Target, shikimate kinase from Alphaproteobacteria: MPAAGKLTVAKEIENSITSKLFDNHVAIDSALSIFEFGAPGFWGLVQNIRTSVLTAALEHNVQIVIMTYCYSAPEDKTDIDQFEDIYKSFGGEILPVYLHCSEQEAMNRIGNIDRVKRKKVSTKNGLKNFLNENNITCLPNKNCLKLSTENTTAEETAEFIIQHFELRSFLKI

Starting binder, an 83-residue miniprotein: MMYIFFKKEDGRYYVYVETSSGREFIASVDTVVLVFGRLFYFMKKYADVEDMDIEAEFENLSDDEVEYLLFQLKKMKQYLMDS

The starting site centred on target Leu32, Phe37 and Trp43, bordered by polar residues including Lys6, His25, Asp29 and Asp76. The binder's second helix supplied most contacts, with Val33 and Phe40 contributing from the first. All structures and outcomes here were model predictions, and none was checked by experiment. Each mutant was compared with the parent sequence, the best design up to that point.

Y79H changed a second-helix tyrosine that lay against target His25, Ile28, Asp29 and Leu32 and hydrogen-bonded to His25 and Asp29. The mutant was predicted to perform far worse than the parent sequence, and no reliable binding pose emerged. The smaller histidine probably could not both cover the hydrophobic patch and reach Asp29.

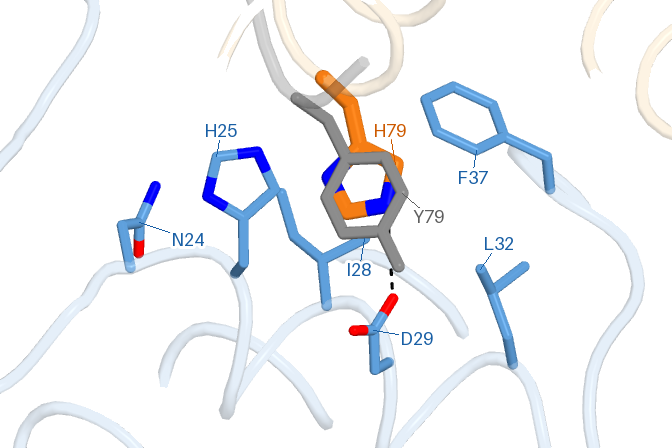
Y79H near target His25, Ile28, Asp29 and Leu32, with the old side chain gray, the new one orange and target residues blue. Only one of the repeated predictions is pictured each time, with dashes for its possible hydrogen bonds; the text goes by what most predictions agree on, which may be fewer bonds.

I54Y altered a residue in the binder's fourth strand that had no consistent target contact. Against the parent sequence, the mutant tied on predicted affinity. The pose shifted, but the tyrosine found no steady partner either.

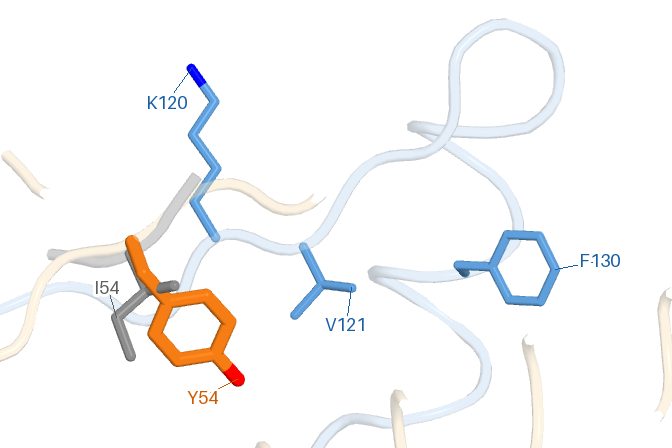
I54Y with target Lys120, Val121 and Phe130.

Q78D replaced a second-helix glutamine resting on target Cys70. The mutant performed better in the model and became the parent sequence. Aspartate kept that contact and added a salt bridge to target Lys6 and a hydrogen bond to Asn24, while the binder's tail gained contacts with target Lys6 and Thr8. Placing a negative charge beside the lysine likely explained the gain.

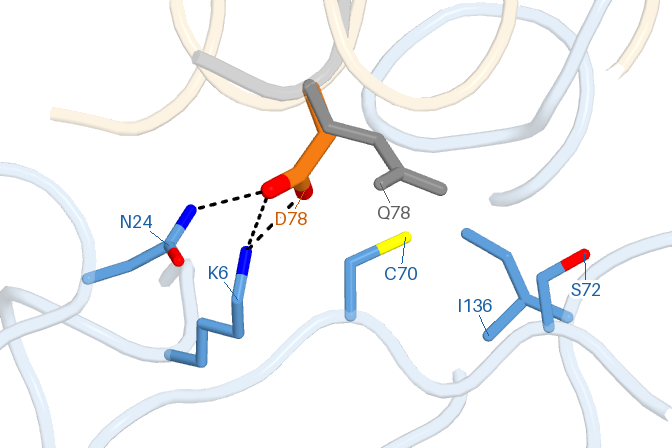
Q78D with target Lys6, Asn24 and Cys70.

M2A/F58L changed a first-strand methionine with no steady contact and a fourth-strand phenylalanine lying on target Arg118. The mutant was predicted to outperform the parent sequence, and both mutations were kept. In the shifted pose, Ala2 remained off the interface, the Leu58 backbone hydrogen-bonded to target Thr123, and binder Phe36 reached target Phe37. Better seating may have helped, but neither mutation could be credited alone.

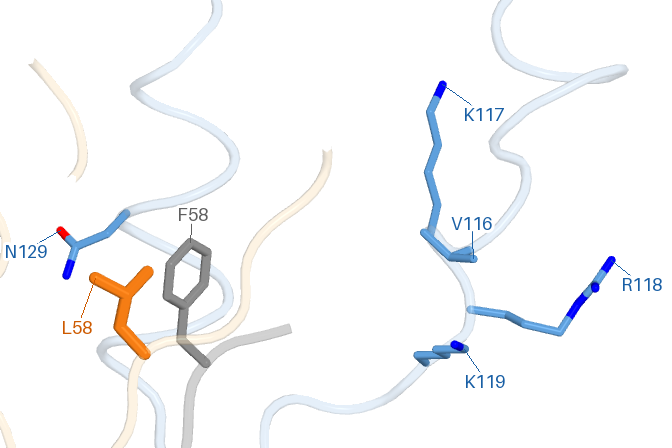
F58L with target Val116, Lys117, Arg118 and Lys119.

A56L/L70Q combined a fourth-strand alanine lacking steady contacts with a second-helix leucine that grazed target Phe130. Against the parent sequence, the mutant lost on predicted affinity. Gln70 settled on Phe130 and Leu56 found no partner. Binder Phe36 left target Phe37, a possible cost that could not be assigned to either mutation.

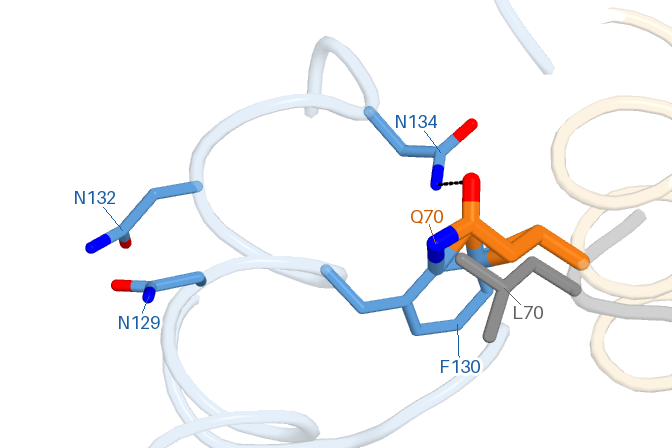
L70Q with target Asn129, Phe130 and Asn132.

D53Y replaced a fourth-strand aspartate at the edge of contact with target Arg109. The mutant performed worse than the parent sequence in the model. Tyrosine made no steady contact, and although binder Glu55 gained a salt bridge to target Arg115, the Phe36 contact was lost again. The shift in pose may have mattered more than the local change.

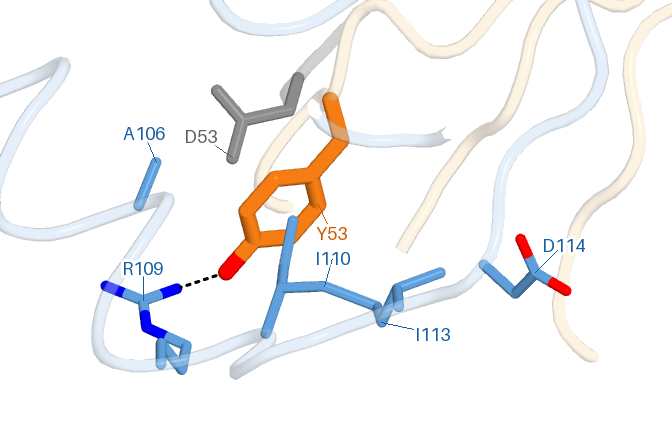
D53Y with target Arg109, Ile113 and Asp114.

D53H/K74R changed that same aspartate and a second-helix lysine that brushed target Ser72, Glu133, Asn135 and Ile136. The mutant was predicted to perform on par with the parent sequence and was not kept. Arg74 hydrogen-bonded to target Ser72 and formed salt bridges with Glu75 and Glu133, while His53 and binder Ile54 met target Asp114. These added contacts brought no evident benefit, perhaps because exposed polar pairs compete with water.

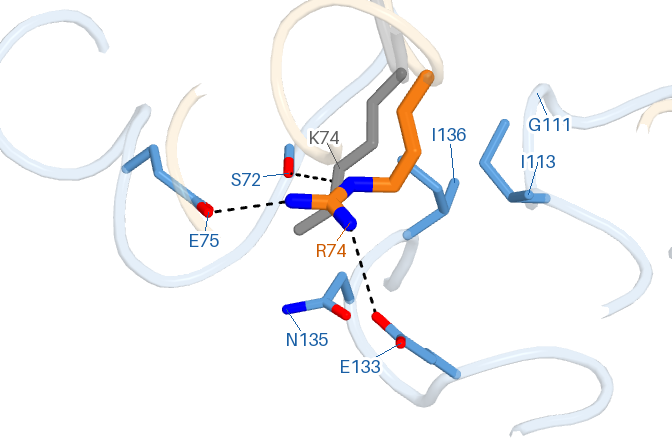
K74R with target Ser72, Glu75, Glu133, Asn135 and Ile136.

E59T altered a fourth-strand glutamate in marginal contact with target Ser122 and Thr123. Predicted affinity was level with that of the parent sequence. Threonine only skimmed target Val121, suggesting that one peripheral contact had replaced another.

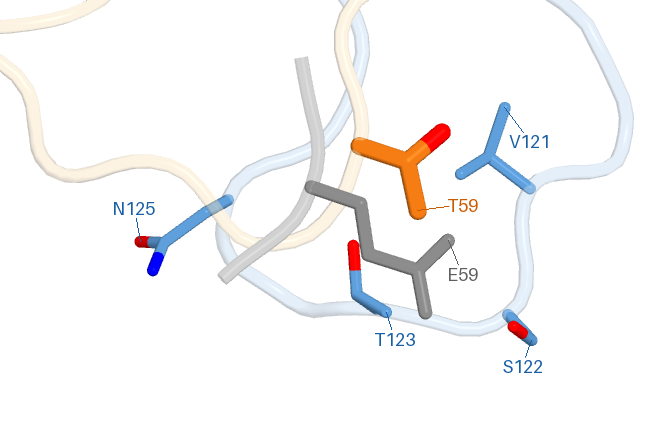
E59T with target Val121, Ser122 and Thr123.

Y41H changed a first-helix tyrosine with no lasting target contact. The mutant performed better in the model and became the parent sequence. His41 hydrogen-bonded to target Glu36, and in the adjusted pose binder Ile54 lay on target Ile113 and formed backbone hydrogen bonds with Asp114. The shorter ring may have placed a donor at a suitable distance from the glutamate.

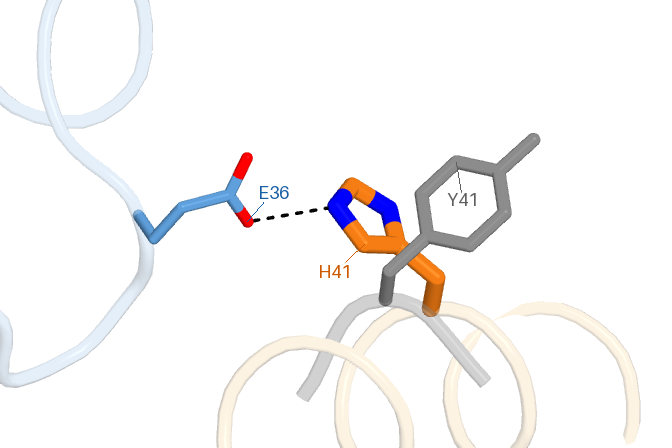
Y41H with target Glu36.

L61E/S83F changed a loop leucine whose backbone bonded to target Arg118 and the terminal serine, which bonded to target Thr8. The mutant was predicted to perform far worse than the parent sequence. Glu61 lost the Arg118 bond, whereas Phe83 kept a bond to Thr8 and added one to target Gly5. Binder Phe36 also lost its contact and Ile54 its backbone bonds, suggesting a broad disturbance from one or both mutations.

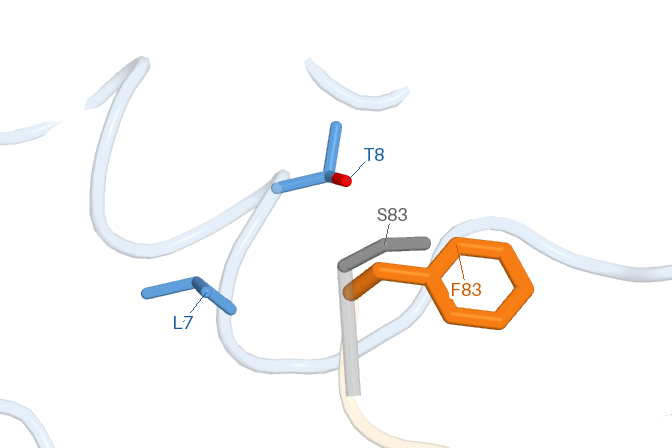
S83F with target Leu7 and Thr8.

F71Q replaced a second-helix phenylalanine packed against target Trp43 and Glu75. Against the parent sequence, the mutant lost on predicted affinity. Glutamine hydrogen-bonded to Glu75 but gave up Trp43, and the backbone bonds of binder Ile54 disappeared. A polar bond was apparently a poor exchange for aromatic packing.

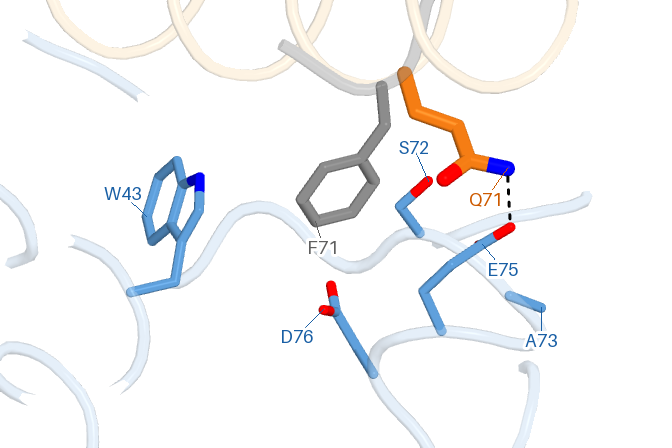
F71Q with target Trp43 and Glu75.

F40M changed a first-helix phenylalanine seated on target Leu32 and Phe37. In the model, the mutant performed far worse than the parent sequence. Methionine touched the same residues, although the pose shifted and binder Ile54 lost its backbone bonds. The contacts alone did not explain so large a loss, but a rigid, flat ring may have fitted better than a flexible chain.

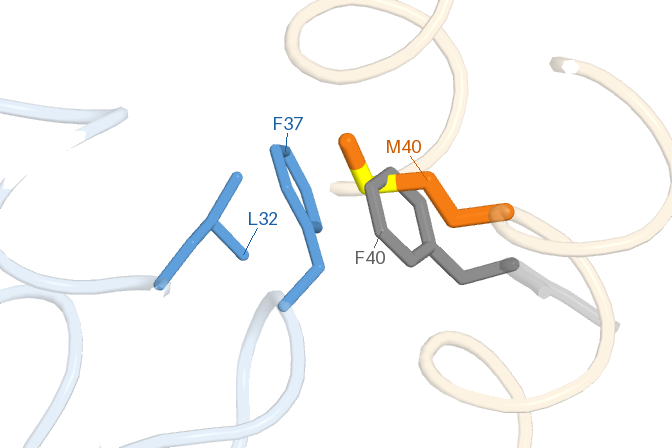
F40M with target Leu32 and Phe37.

H41L/I54N replaced the histidine bonded to target Glu36 and the isoleucine engaging target Ile113 and Asp114. The mutant was predicted to perform about as well as the parent sequence, which was retained. Leu41 made no steady contact, while Asn54 moved to target Asn108, Phe130 and Leu131, and binder Ala56 lost its backbone pairing with target Arg115 and Lys117. The alternative arrangement may have offset the losses.

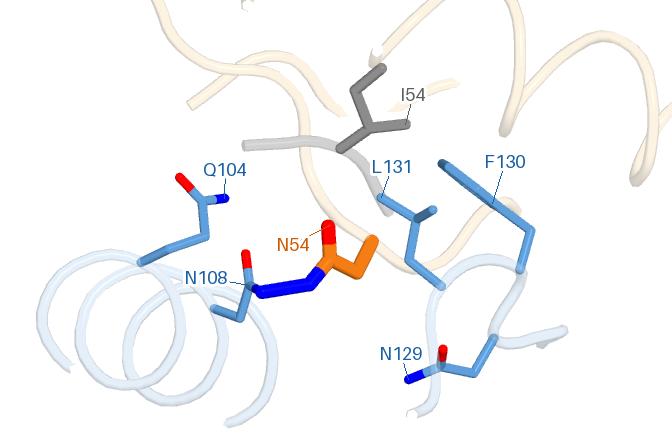
I54N with target Asn108, Phe130 and Leu131, the old binder overlaid on the new pose.

E59R/K77L changed the glutamate now resting on target Val121 and a second-helix lysine salt-bridged to target Asp114. Against the parent sequence, the mutant lost heavily on predicted affinity. Arg59 had no steady partner, Leu77 met target Pro2 and Phe130, and binder Val33 and Phe36 lost contacts. Removing the salt bridge or bringing arginine near the target's basic strand could each have contributed.

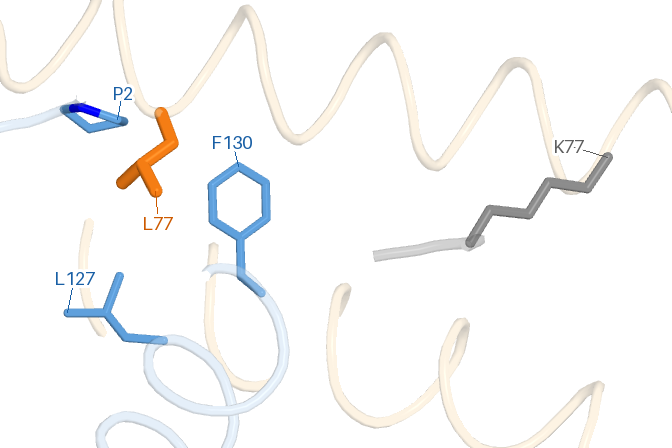
K77L with target Pro2, Leu127 and Phe130, the old binder overlaid on the new pose.

V66Q/L70N made two second-helix residues polar, the valine having touched target Arg118 and the leucine target Val116. The mutant performed on par with the parent sequence in the model. Neither new side chain held a contact, and binder Ile54 left target Ile113, suggesting that these hydrophobic contacts were dispensable.

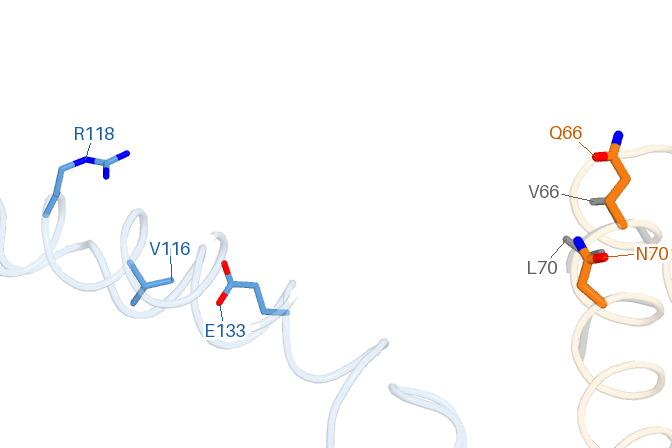
V66Q/L70N with target Val116, Arg118 and Glu133.

K75L/K77R changed two second-helix lysines. Lys75 lay across target Phe37 and Trp43, bonded to the Cys70 backbone and paired with Asp76, while Lys77 paired with target Asp114. The mutant was predicted to perform worse than the parent sequence. Leu75 touched target Trp43, Cys70 and Ser72 but could not make the polar bonds, and Arg77 had no steady contact. Losing both salt bridges was a plausible cause, though their shares were unresolved.

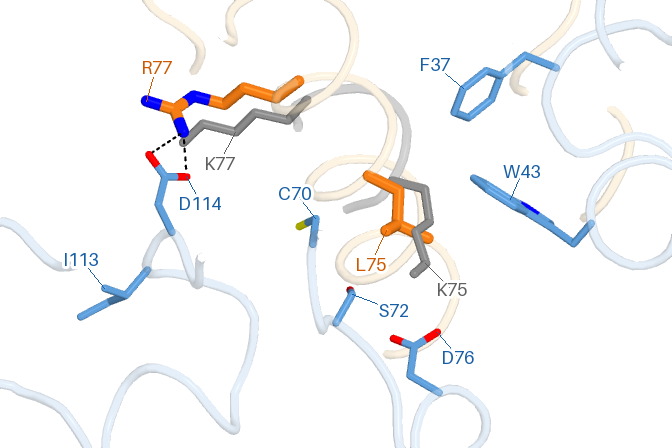
K75L/K77R with target Phe37, Trp43, Cys70, Asp76 and Asp114.

L70E put a charge in place of the leucine on target Val116. Against the parent sequence, the mutant tied on predicted affinity. Glu70 sat near the like-charged target Glu133, and binder Ile54 lost contacts, with no evident net cost. Position 70 again appeared tolerant.

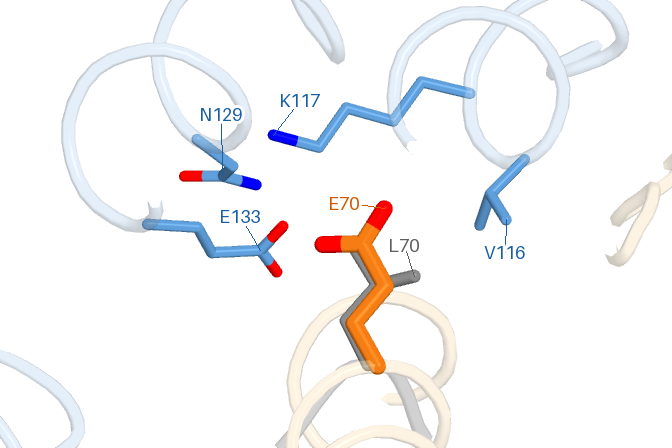
L70E with target Val116 and Glu133.

Q72Y/K74Q changed a second-helix glutamine hydrogen-bonded to target Trp43 and the lysine bonded to target Ser72 and Asn112. The mutant performed worse than the parent sequence in the model. Tyr72 rested on Trp43 and Gln74 on target Ile136, without the earlier hydrogen bonds. Their loss may have been responsible, but the mutations were not separated.

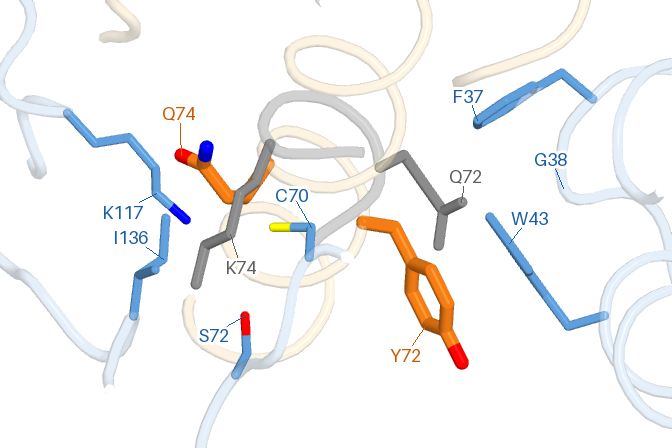
Q72Y/K74Q with target Trp43, Ser72 and Ile136.

The best design carried M2A/Y41H/F58L/Q78D. It had a confidently modelled interface and was predicted to bind far better than the starting binder.

Final sequence: MAYIFFKKEDGRYYVYVETSSGREFIASVDTVVLVFGRLFHFMKKYADVEDMDIEAELENLSDDEVEYLLFQLKKMKDYLMDS

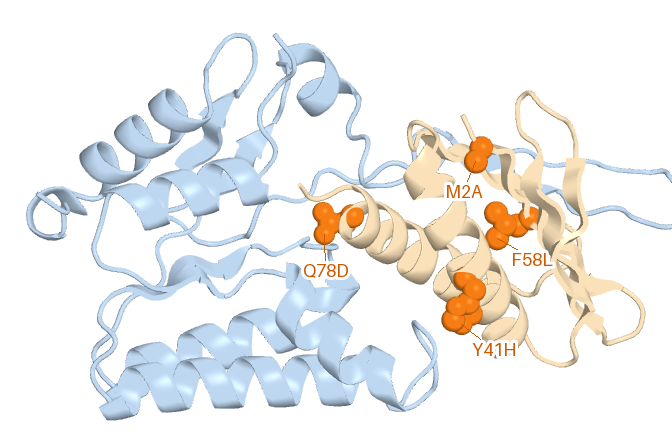
The final complex, with the target pale blue, the binder pale orange and side chains that differ from the start as orange spheres.

Overall, the predictions favored aromatic binder residues on the target's hydrophobic surface: Phe40 on Leu32 and Phe37, Phe71 on Trp43, and Tyr79 across Ile28 and Leu32 with a hydrogen bond to Asp29. Around this core they favored matched polar groups, namely binder Asp78 beside target Lys6 and Asn24, and binder His41 beside target Glu36. Paired mutations gave weaker support for keeping binder Lys75 and Lys77 opposite target Asp76 and Asp114, and binder Gln72 at target Trp43.

The binder's fourth strand paired through its backbone with the target's Arg115 to Lys119 strand, although some mutants lost part of that pairing without a predicted penalty. Binder positions 54, 66 and 70 tolerated polar side chains. The predictions argued most clearly against replacing the three aromatic anchors with smaller, more polar or more flexible residues, and extra peripheral contacts did not reliably improve a design.